# Side-chain swaps in a nanobody against a Halanaerobium PD-(D/E)XK nuclease superfamily protein

The target is a PD-(D/E)XK nuclease superfamily protein from Halanaerobium.

Target sequence: MTEAEMVKICYDKFKVNNNYKNIIREVPFLSRSIDMVLVTHKNEIVSIEFKLKNWKQAIKQALDHKNGADRAYICMPEPPTGFNKLFIEELKERGIGLIEFNPADDAINFIIEAEKNDNRWFPNINSLKDIVNRIANKKIFAI

Starting nanobody, numbered sequentially along the chain: EVQLVESGGGLVQAGGSLRLSCVASGITGDLEYMAWYRQPPGNERDWVATIYGDNLLYADSVKGRFTVSRDNAKNTLYLQMNSLEPEDTATYYCWDLIEEIWGQGTLVTVSS

A model of the two together, with the target as the first chain:
Amino acid sequence: MTEAEMVKICYDKFKVNNNYKNIIREVPFLSRSIDMVLVTHKNEIVSIEFKLKNWKQAIKQALDHKNGADRAYICMPEPPTGFNKLFIEELKERGIGLIEFNPADDAINFIIEAEKNDNRWFPNINSLKDIVNRIANKKIFAI
Amino acid sequence: EVQLVESGGGLVQAGGSLRLSCVASGITGDLEYMAWYRQPPGNERDWVATIYGDNLLYADSVKGRFTVSRDNAKNTLYLQMNSLEPEDTATYYCWDLIEEIWGQGTLVTVSS
Repeated sequence: MTEAEMVKICYDKFKVNNNYKNIIREVPFLSRSIDMVLVTHKNEIVSIEFKLKNWKQAIKQALDHKNGADRAYICMPEPPTGFNKLFIEELKERGIGLIEFNPADDAINFIIEAEKNDNRWFPNINSLKDIVNRIANKKIFAI
Repeated sequence: EVQLVESGGGLVQAGGSLRLSCVASGITGDLEYMAWYRQPPGNERDWVATIYGDNLLYADSVKGRFTVSRDNAKNTLYLQMNSLEPEDTATYYCWDLIEEIWGQGTLVTVSS
């Protein structure tokens, strides 16, 4: 299973349930692309970084997301030996959430709730919220 | 249905230049929300640049060397790549942020 395949499976599952106002992939932010952004019905911006194994890189990327997102998650399959203890400790210390992907049945489970990020600051023009809102509005009018 | 076809890849020496094209076909392609990505051999796809509305965003690794432009009359997105380095070797893809489709890719090889 590739990272791209996991992203597609999760995207399709998030679209089926009615928990999100918008779901957008490949959102540009801060010299990188965010794999997936969920917009809740309360207009919270939730970022998700997907990784198969490299949890250290995933945390680095999710920390960048916190500059613009209300909540930041990492989505990973659980290793056979369970998630690394240091990984779990870093997530909790930094307020980053964890979504477990189960490749056997494609189940998605929120294991650690992300903390709401109250300290972000970003100019309106290139803020993640602005970028997300422009893309979301354009998709609505393209129908 | 929107379809994206990249072209312009090839072999170039370090320090050289290439211009990639991404031709969009479909119902309405004003190219307001488009991106370039690249996939180095044996690696995951990396973001290169995005147009969203009137804004242009670039990855730090290409800033100052690569320029994105568009010609809406030709439904074509361009990536002008200057001062190419061996690390720029990759298959380059365009992405439509609205239709959520990828092109087929064009290979760029930068030799030392």

All structures and outcomes here are computed, and none has been tested experimentally.

## Trial 1: Y33N/L57R/I98Y

Does Y33N/L57R/I98Y leave the nanobody's affinity intact?

Prediction: No, modelled affinity drops sharply. In the starting design, our first template, Tyr33 in CDR1 lies against target Arg134, Ile135 and Lys138. Binder Leu57 in CDR2 touches target Pro28, and Ile98 in CDR3 meets target Lys138 and Lys139. The variant cannot be placed reliably, so its contacts are unknown, and no single swap can be blamed.

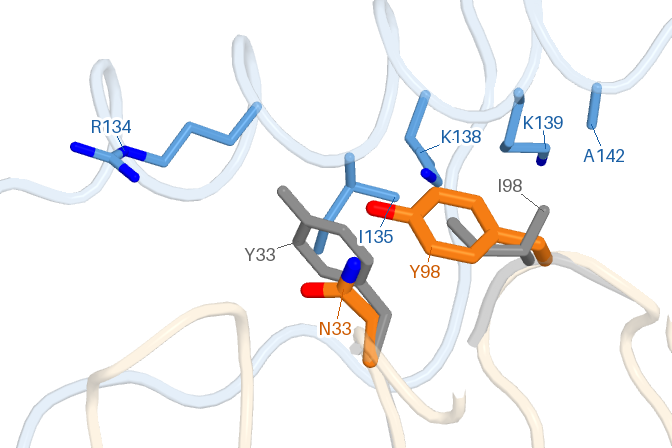
I98Y and Y33N, overlaid on the template's pose near target Arg134, Ile135, Lys138 and Lys139, with old side chains gray, new ones orange and target residues blue. Each close-up shows one of several predicted models, with close polar atoms joined by dashes; the text counts only contacts that most of the models share.

## Trial 2: Y52N

What's the likely effect of Y52N?

Prediction: Likely a large loss in binding. Tyr52 in CDR2 rests on Ile131 and Arg134 of a target helix, and with asparagine there, no dependable binding arrangement emerges. A small polar amide may be a poor cover for this partly hydrophobic surface.

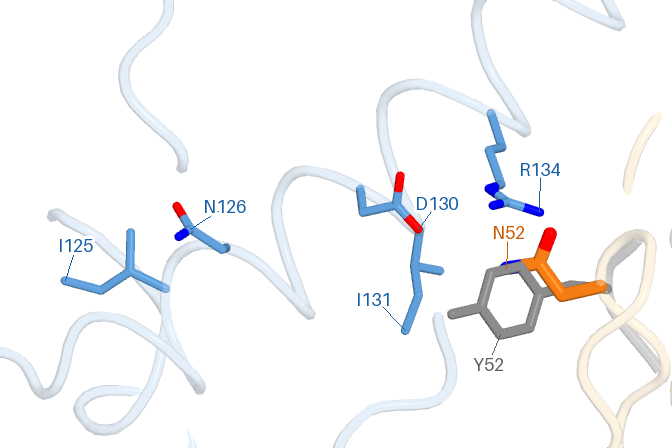
Y52N beside target Asp130, Ile131 and Arg134.

## Trial 3: Y33V/Y52F/I98V

Does Y33V/Y52F/I98V improve binding to the target?

Prediction: No, it makes predicted binding worse. All three original side chains lean on the target helix between Ile131 and Lys139, and each swap trims one. Reduced coverage could explain the loss, though the variant's position is too uncertain to tell.

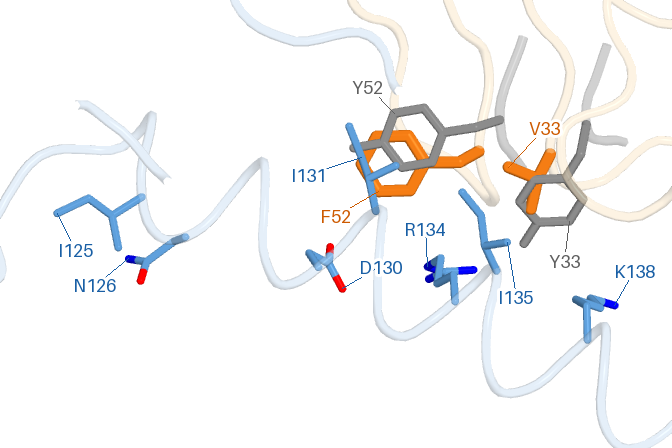
Y52F and Y33V near target Ile131, Arg134, Ile135 and Lys138.

## Trial 4: Y33E

Does Y33E preserve the binder's affinity?

Prediction: Yes, computed affinity is about the same. Binder Glu33 gives up tyrosine's contact with target Ile135 but still touches Arg134 and Lys138, now forming salt bridges with both. Binder Glu32 also pairs with target Arg134, while binder Ile98 loses target Lys139. The new charge pairs seem to offset the lost packing, and the template keeps Tyr33.

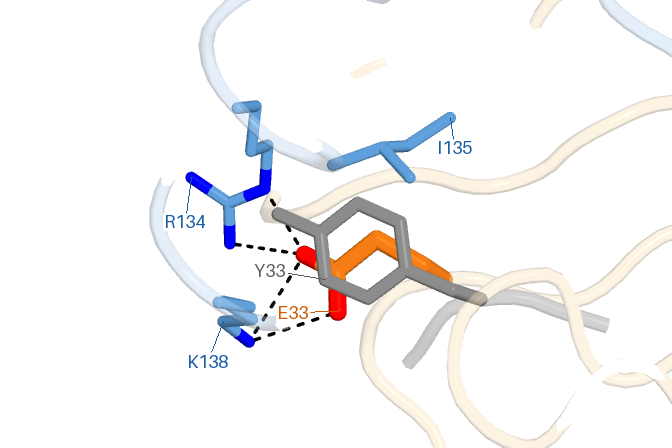
Y33E with target Arg134, Ile135 and Lys138.

## Trial 5: Y52V/L97Y

What's the likely effect of Y52V/L97Y?

Prediction: Likely a gain in binding. In CDR3, Tyr97 keeps leucine's contact with target Ile135 and adds a hydrogen bond to the backbone of target Glu26. Binder Val52 touches target Arg134 and Ile135, leaving Ile131 to binder Leu57.

In the framework, Asp60 gains a backbone hydrogen bond to target Ser31, Tyr37 loses its hydrogen bonds to target Glu26 and Ser33, and Trp47 parts from that Ser33. Tyrosine's reach from helix to strand may help, but neither swap is tested alone. Both enter the template.

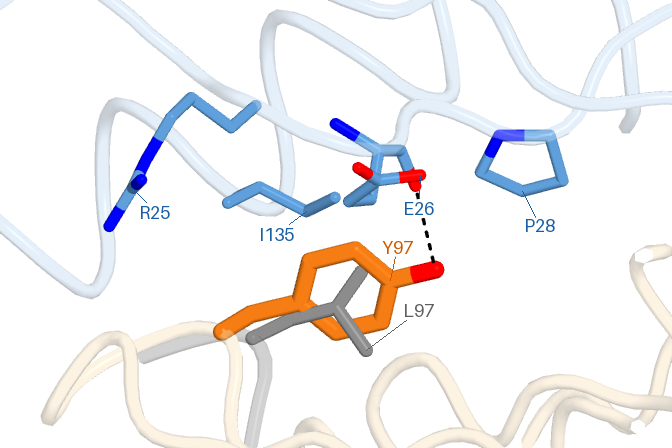
L97Y among target Arg25, Glu26, Pro28 and Ile135.

## Trial 6: Y33W

Does Y33W improve binding?

Prediction: No, modelled binding is far worse. Binder Tyr33 fits against target Arg134, Ile135 and Lys138, whereas the tryptophan variant finds no convincing placement. Since glutamate is tolerated in the earlier template, the trouble may be the bulk of the double ring.

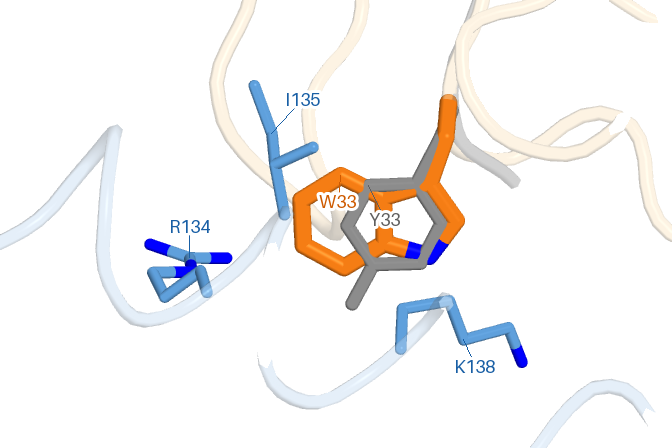
Y33W next to target Arg134, Ile135 and Lys138.

## Trial 7: W95Y/Y97I

Does affinity hold up under W95Y/Y97I?

Prediction: No, it is expected to fall steeply. Both CDR3 residues engage target Glu26, Trp95 by packing and Tyr97 by bonding to its backbone. Isoleucine's side chain cannot make that bond, and tyrosine offers less surface than tryptophan. Either could matter, but the new contacts are unresolved.

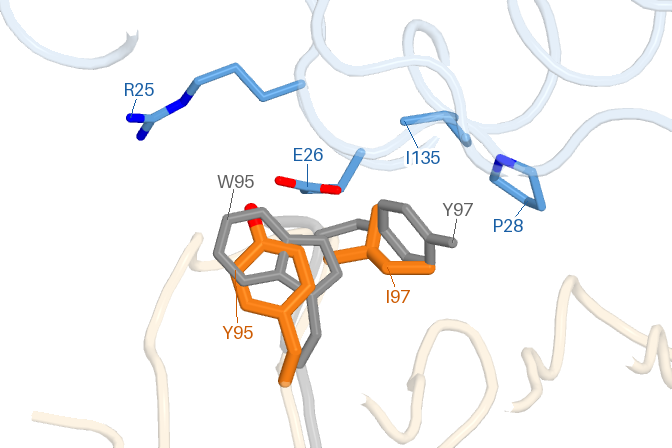
Y97I and W95Y near target Arg25, Glu26, Pro28 and Ile135.

## Trial 8: E32T/Y33F/Y97R

What is E32T/Y33F/Y97R likely to do?

Prediction: Likely a major loss in binding, with no trustworthy pose. Binder Glu32 only grazes target Lys138, while binder Tyr33 and Tyr97 both touch target Ile135. Removing an acid and adding arginine makes the binder more positive, which may suit this basic stretch of helix poorly.

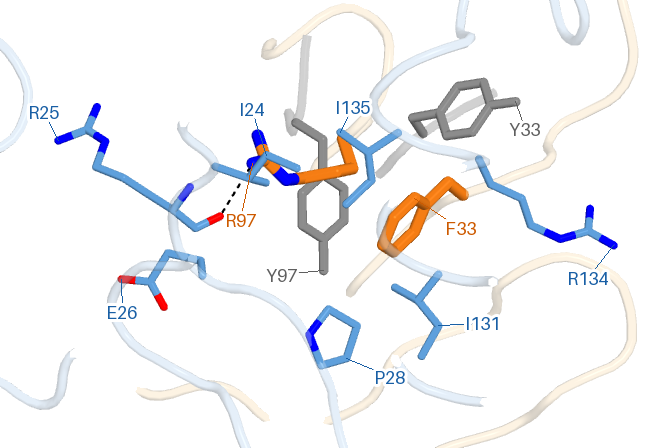
Y97R and Y33F with target Arg25, Glu26, Arg134 and Ile135.

## Trial 9: E100F

Does E100F strengthen binding?

Prediction: No, it makes computed binding much worse. Glu100 in CDR3 lies against target Tyr11, hydrogen-bonds to it and forms a salt bridge with target Lys139. Phenylalanine can supply neither polar interaction, which plausibly explains why the variant has no well-defined position.

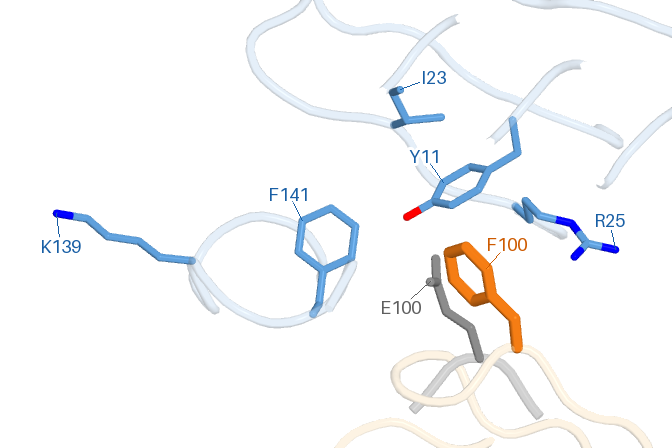
E100F beside target Tyr11, Arg25 and Lys139.

## Trial 10: Y33S/N55R/Y97I

Does Y33S/N55R/Y97I leave affinity intact?

Prediction: No, predicted affinity drops heavily. Asn55 in CDR2 just brushes target Arg134, while the two binder tyrosines cover target Ile135 and its surroundings. Losing both rings is a plausible cause, but the complex is uncertain and the three effects cannot be separated.

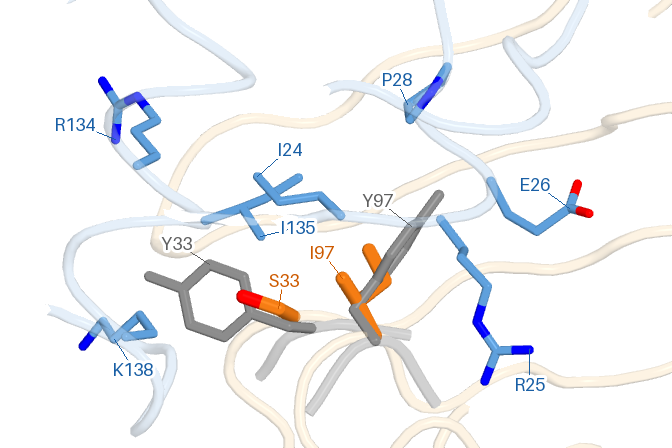
Y97I and Y33S near target Glu26, Arg134, Ile135 and Lys138.

## Trial 11: Y97K

What's the likely effect of Y97K?

Prediction: Likely a large loss in binding. This swap isolates binder Tyr97, which links target Ile135 to the Glu26 backbone. The lysine variant cannot be positioned with confidence. A flexible, charged chain is probably a poor substitute for a ring on this hydrophobic contact.

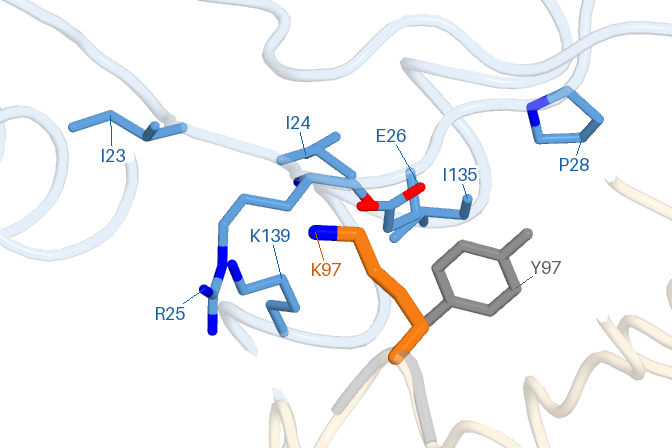
Y97K overlaid on the template's pose, with target Arg25, Glu26, Pro28, Ile135 and Lys139.

## Trial 12: G29H/D54G/A59H

Does G29H/D54G/A59H improve binding to the target?

Prediction: Yes, modelled binding improves. In CDR2, Ala59 hardly reaches target Ser31, whereas His59 settles against that loop residue and hydrogen-bonds to its backbone. Binder Asp60 loses its own backbone bond to the same serine.

In CDR1, His29 adds a faint touch on target Lys138, and binder position 54 has no lasting contact before or after. His59 offers the most visible explanation, though its contribution is not isolated. All three swaps join the template.

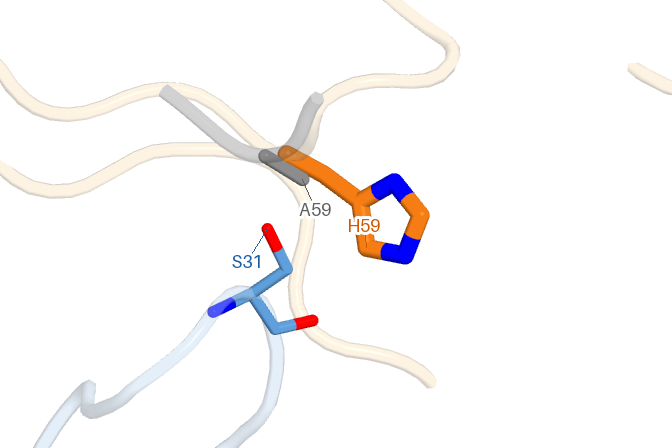
A59H beside target Ser31.

## Trial 13: Y33S/L57I/I98F

Does the binder keep its affinity with Y33S/L57I/I98F?

Prediction: No, computed affinity falls a long way. All three positions face the target helix, with binder Leu57 on Ile131, binder Tyr33 on Arg134, Ile135 and Lys138, and binder Ile98 on Lys138 and Lys139. Reshaping them together may spoil the fit, but there is no reliable pose to show how.

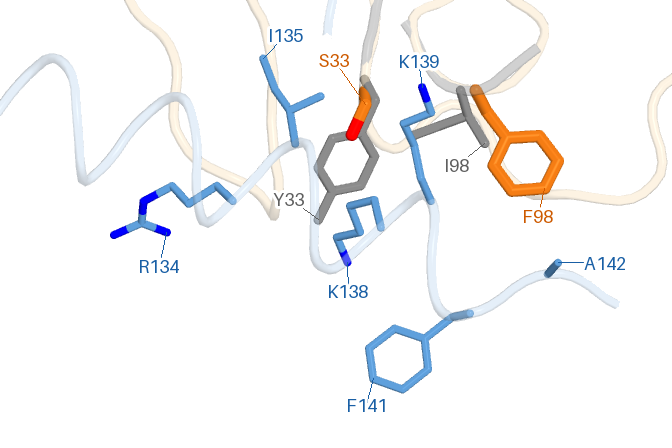
I98F and Y33S near target Arg134, Ile135, Lys138 and Lys139.

## Trial 14: Y33F/T50S/Y97P

What should we expect from Y33F/T50S/Y97P?

Prediction: Likely a loss in binding. Binder Phe33 retains tyrosine's helix contacts, Ser50 in CDR2 still touches target Pro28, and framework Trp47 regains target Ser33. Binder Pro97, however, merely skims target Lys139, giving up the hydrogen bond and the packing on target Glu26, Pro28 and Ile135. That gap is a plausible cause, although the other swaps may contribute.

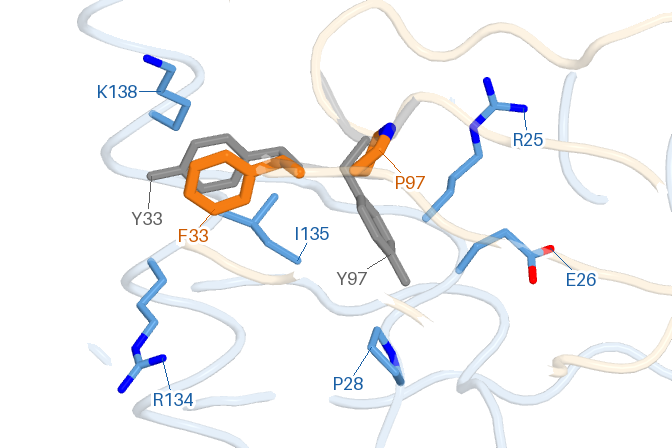
Y33F and Y97P with target Glu26, Pro28, Arg134, Ile135 and Lys138.

## Trial 15: N55R

Does N55R improve binding?

Prediction: Yes, predicted binding is stronger. Binder Asn55 scarcely meets target Asp130 and Arg134. The longer arginine forms a salt bridge with target Asp130, hydrogen-bonds to Ser127 and lies along Arg134. Binder Val52 gains a backbone hydrogen bond to that Arg134 as binder Tyr33 loses touch with it.

Reach and complementary charge appear to pay off, and the template takes Arg55. This suggests that the loss in trial 10 comes from the accompanying swaps, though the template differs there.

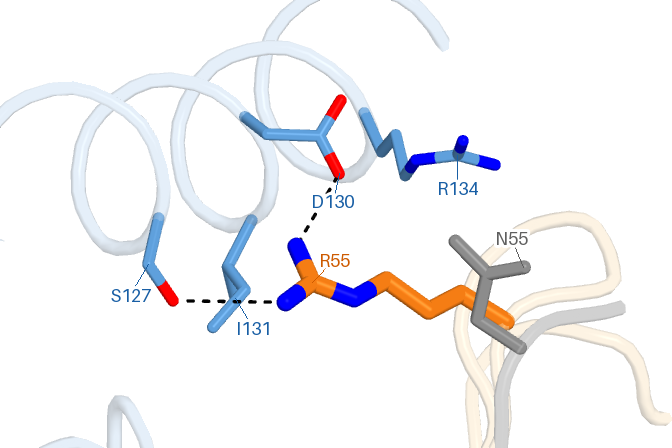
N55R among target Ser127, Asp130, Ile131 and Arg134.

## Trial 16: G53P/R55T

Does G53P/R55T leave affinity intact?

Prediction: No, modelled affinity drops sharply. In CDR2, Pro53 keeps glycine's backbone hydrogen bond to target Arg134. Binder Thr55 also bonds to that arginine but loses the links to target Ser127 and Asp130. Binder Val52 trades target Ile135 for Ile131 and loses its backbone bond to Arg134. Both the missing salt bridge and a stiffer loop could be responsible.

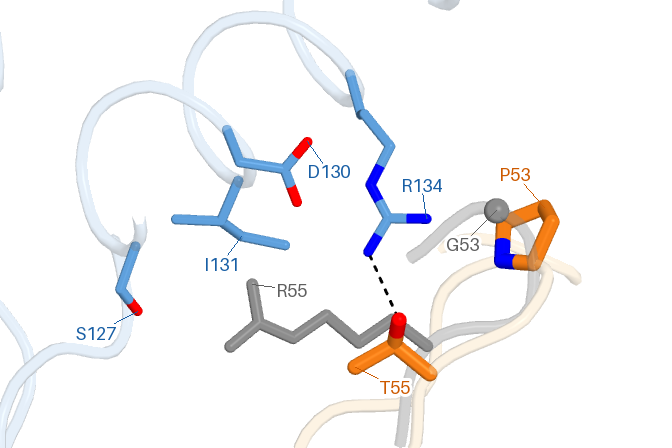
R55T and G53P near target Ser127, Asp130, Ile131 and Arg134.

## The final design: G29H/Y52V/D54G/N55R/A59H/L97Y

The best design is the template from trial 15, which includes the swaps from trials 5 and 12. It is predicted to bind far better than the start, with moderate confidence in the modelled interface.

Final sequence: EVQLVESGGGLVQAGGSLRLSCVASGITHDLEYMAWYRQPPGNERDWVATIVGGRLLYHDSVKGRFTVSRDNAKNTLYLQMNSLEPEDTATYYCWDYIEEIWGQGTLVTVSS

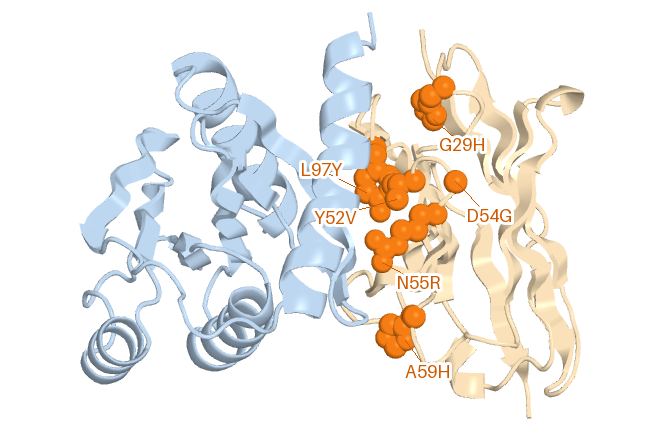
The whole final complex, with the target pale blue, the binder pale orange and side chains that differ from the start as orange spheres.

## What this target wants from a binder

The predictions favor a binder that spans the target's Ser127 to Lys139 helix and its Arg25 to Ser33 stretch. Binder Tyr97 links the two, with a ring for packing and a hydroxyl for the Glu26 backbone. Binder Tyr33, Val52, Leu57 and Ile98 give the helix nonpolar surface, while binder Tyr37, Trp47, Thr50, Trp95 and Trp102 cover the other stretch.

Around this core, they favor matched polar partners: binder Arg55 for target Asp130 and Ser127, and binder Glu100 for target Tyr11 and Lys139. Single swaps support both. Binder His59 and Asp60 supply hydrogen bonds to target Ser31, though their value is less certain.

The predictions argue against asparagine at binder position 52, tryptophan at 33, lysine at 97 and phenylalanine at 100. Position 33 accepts glutamate in the starting design, but every variant that replaces Tyr97 is predicted to bind worse.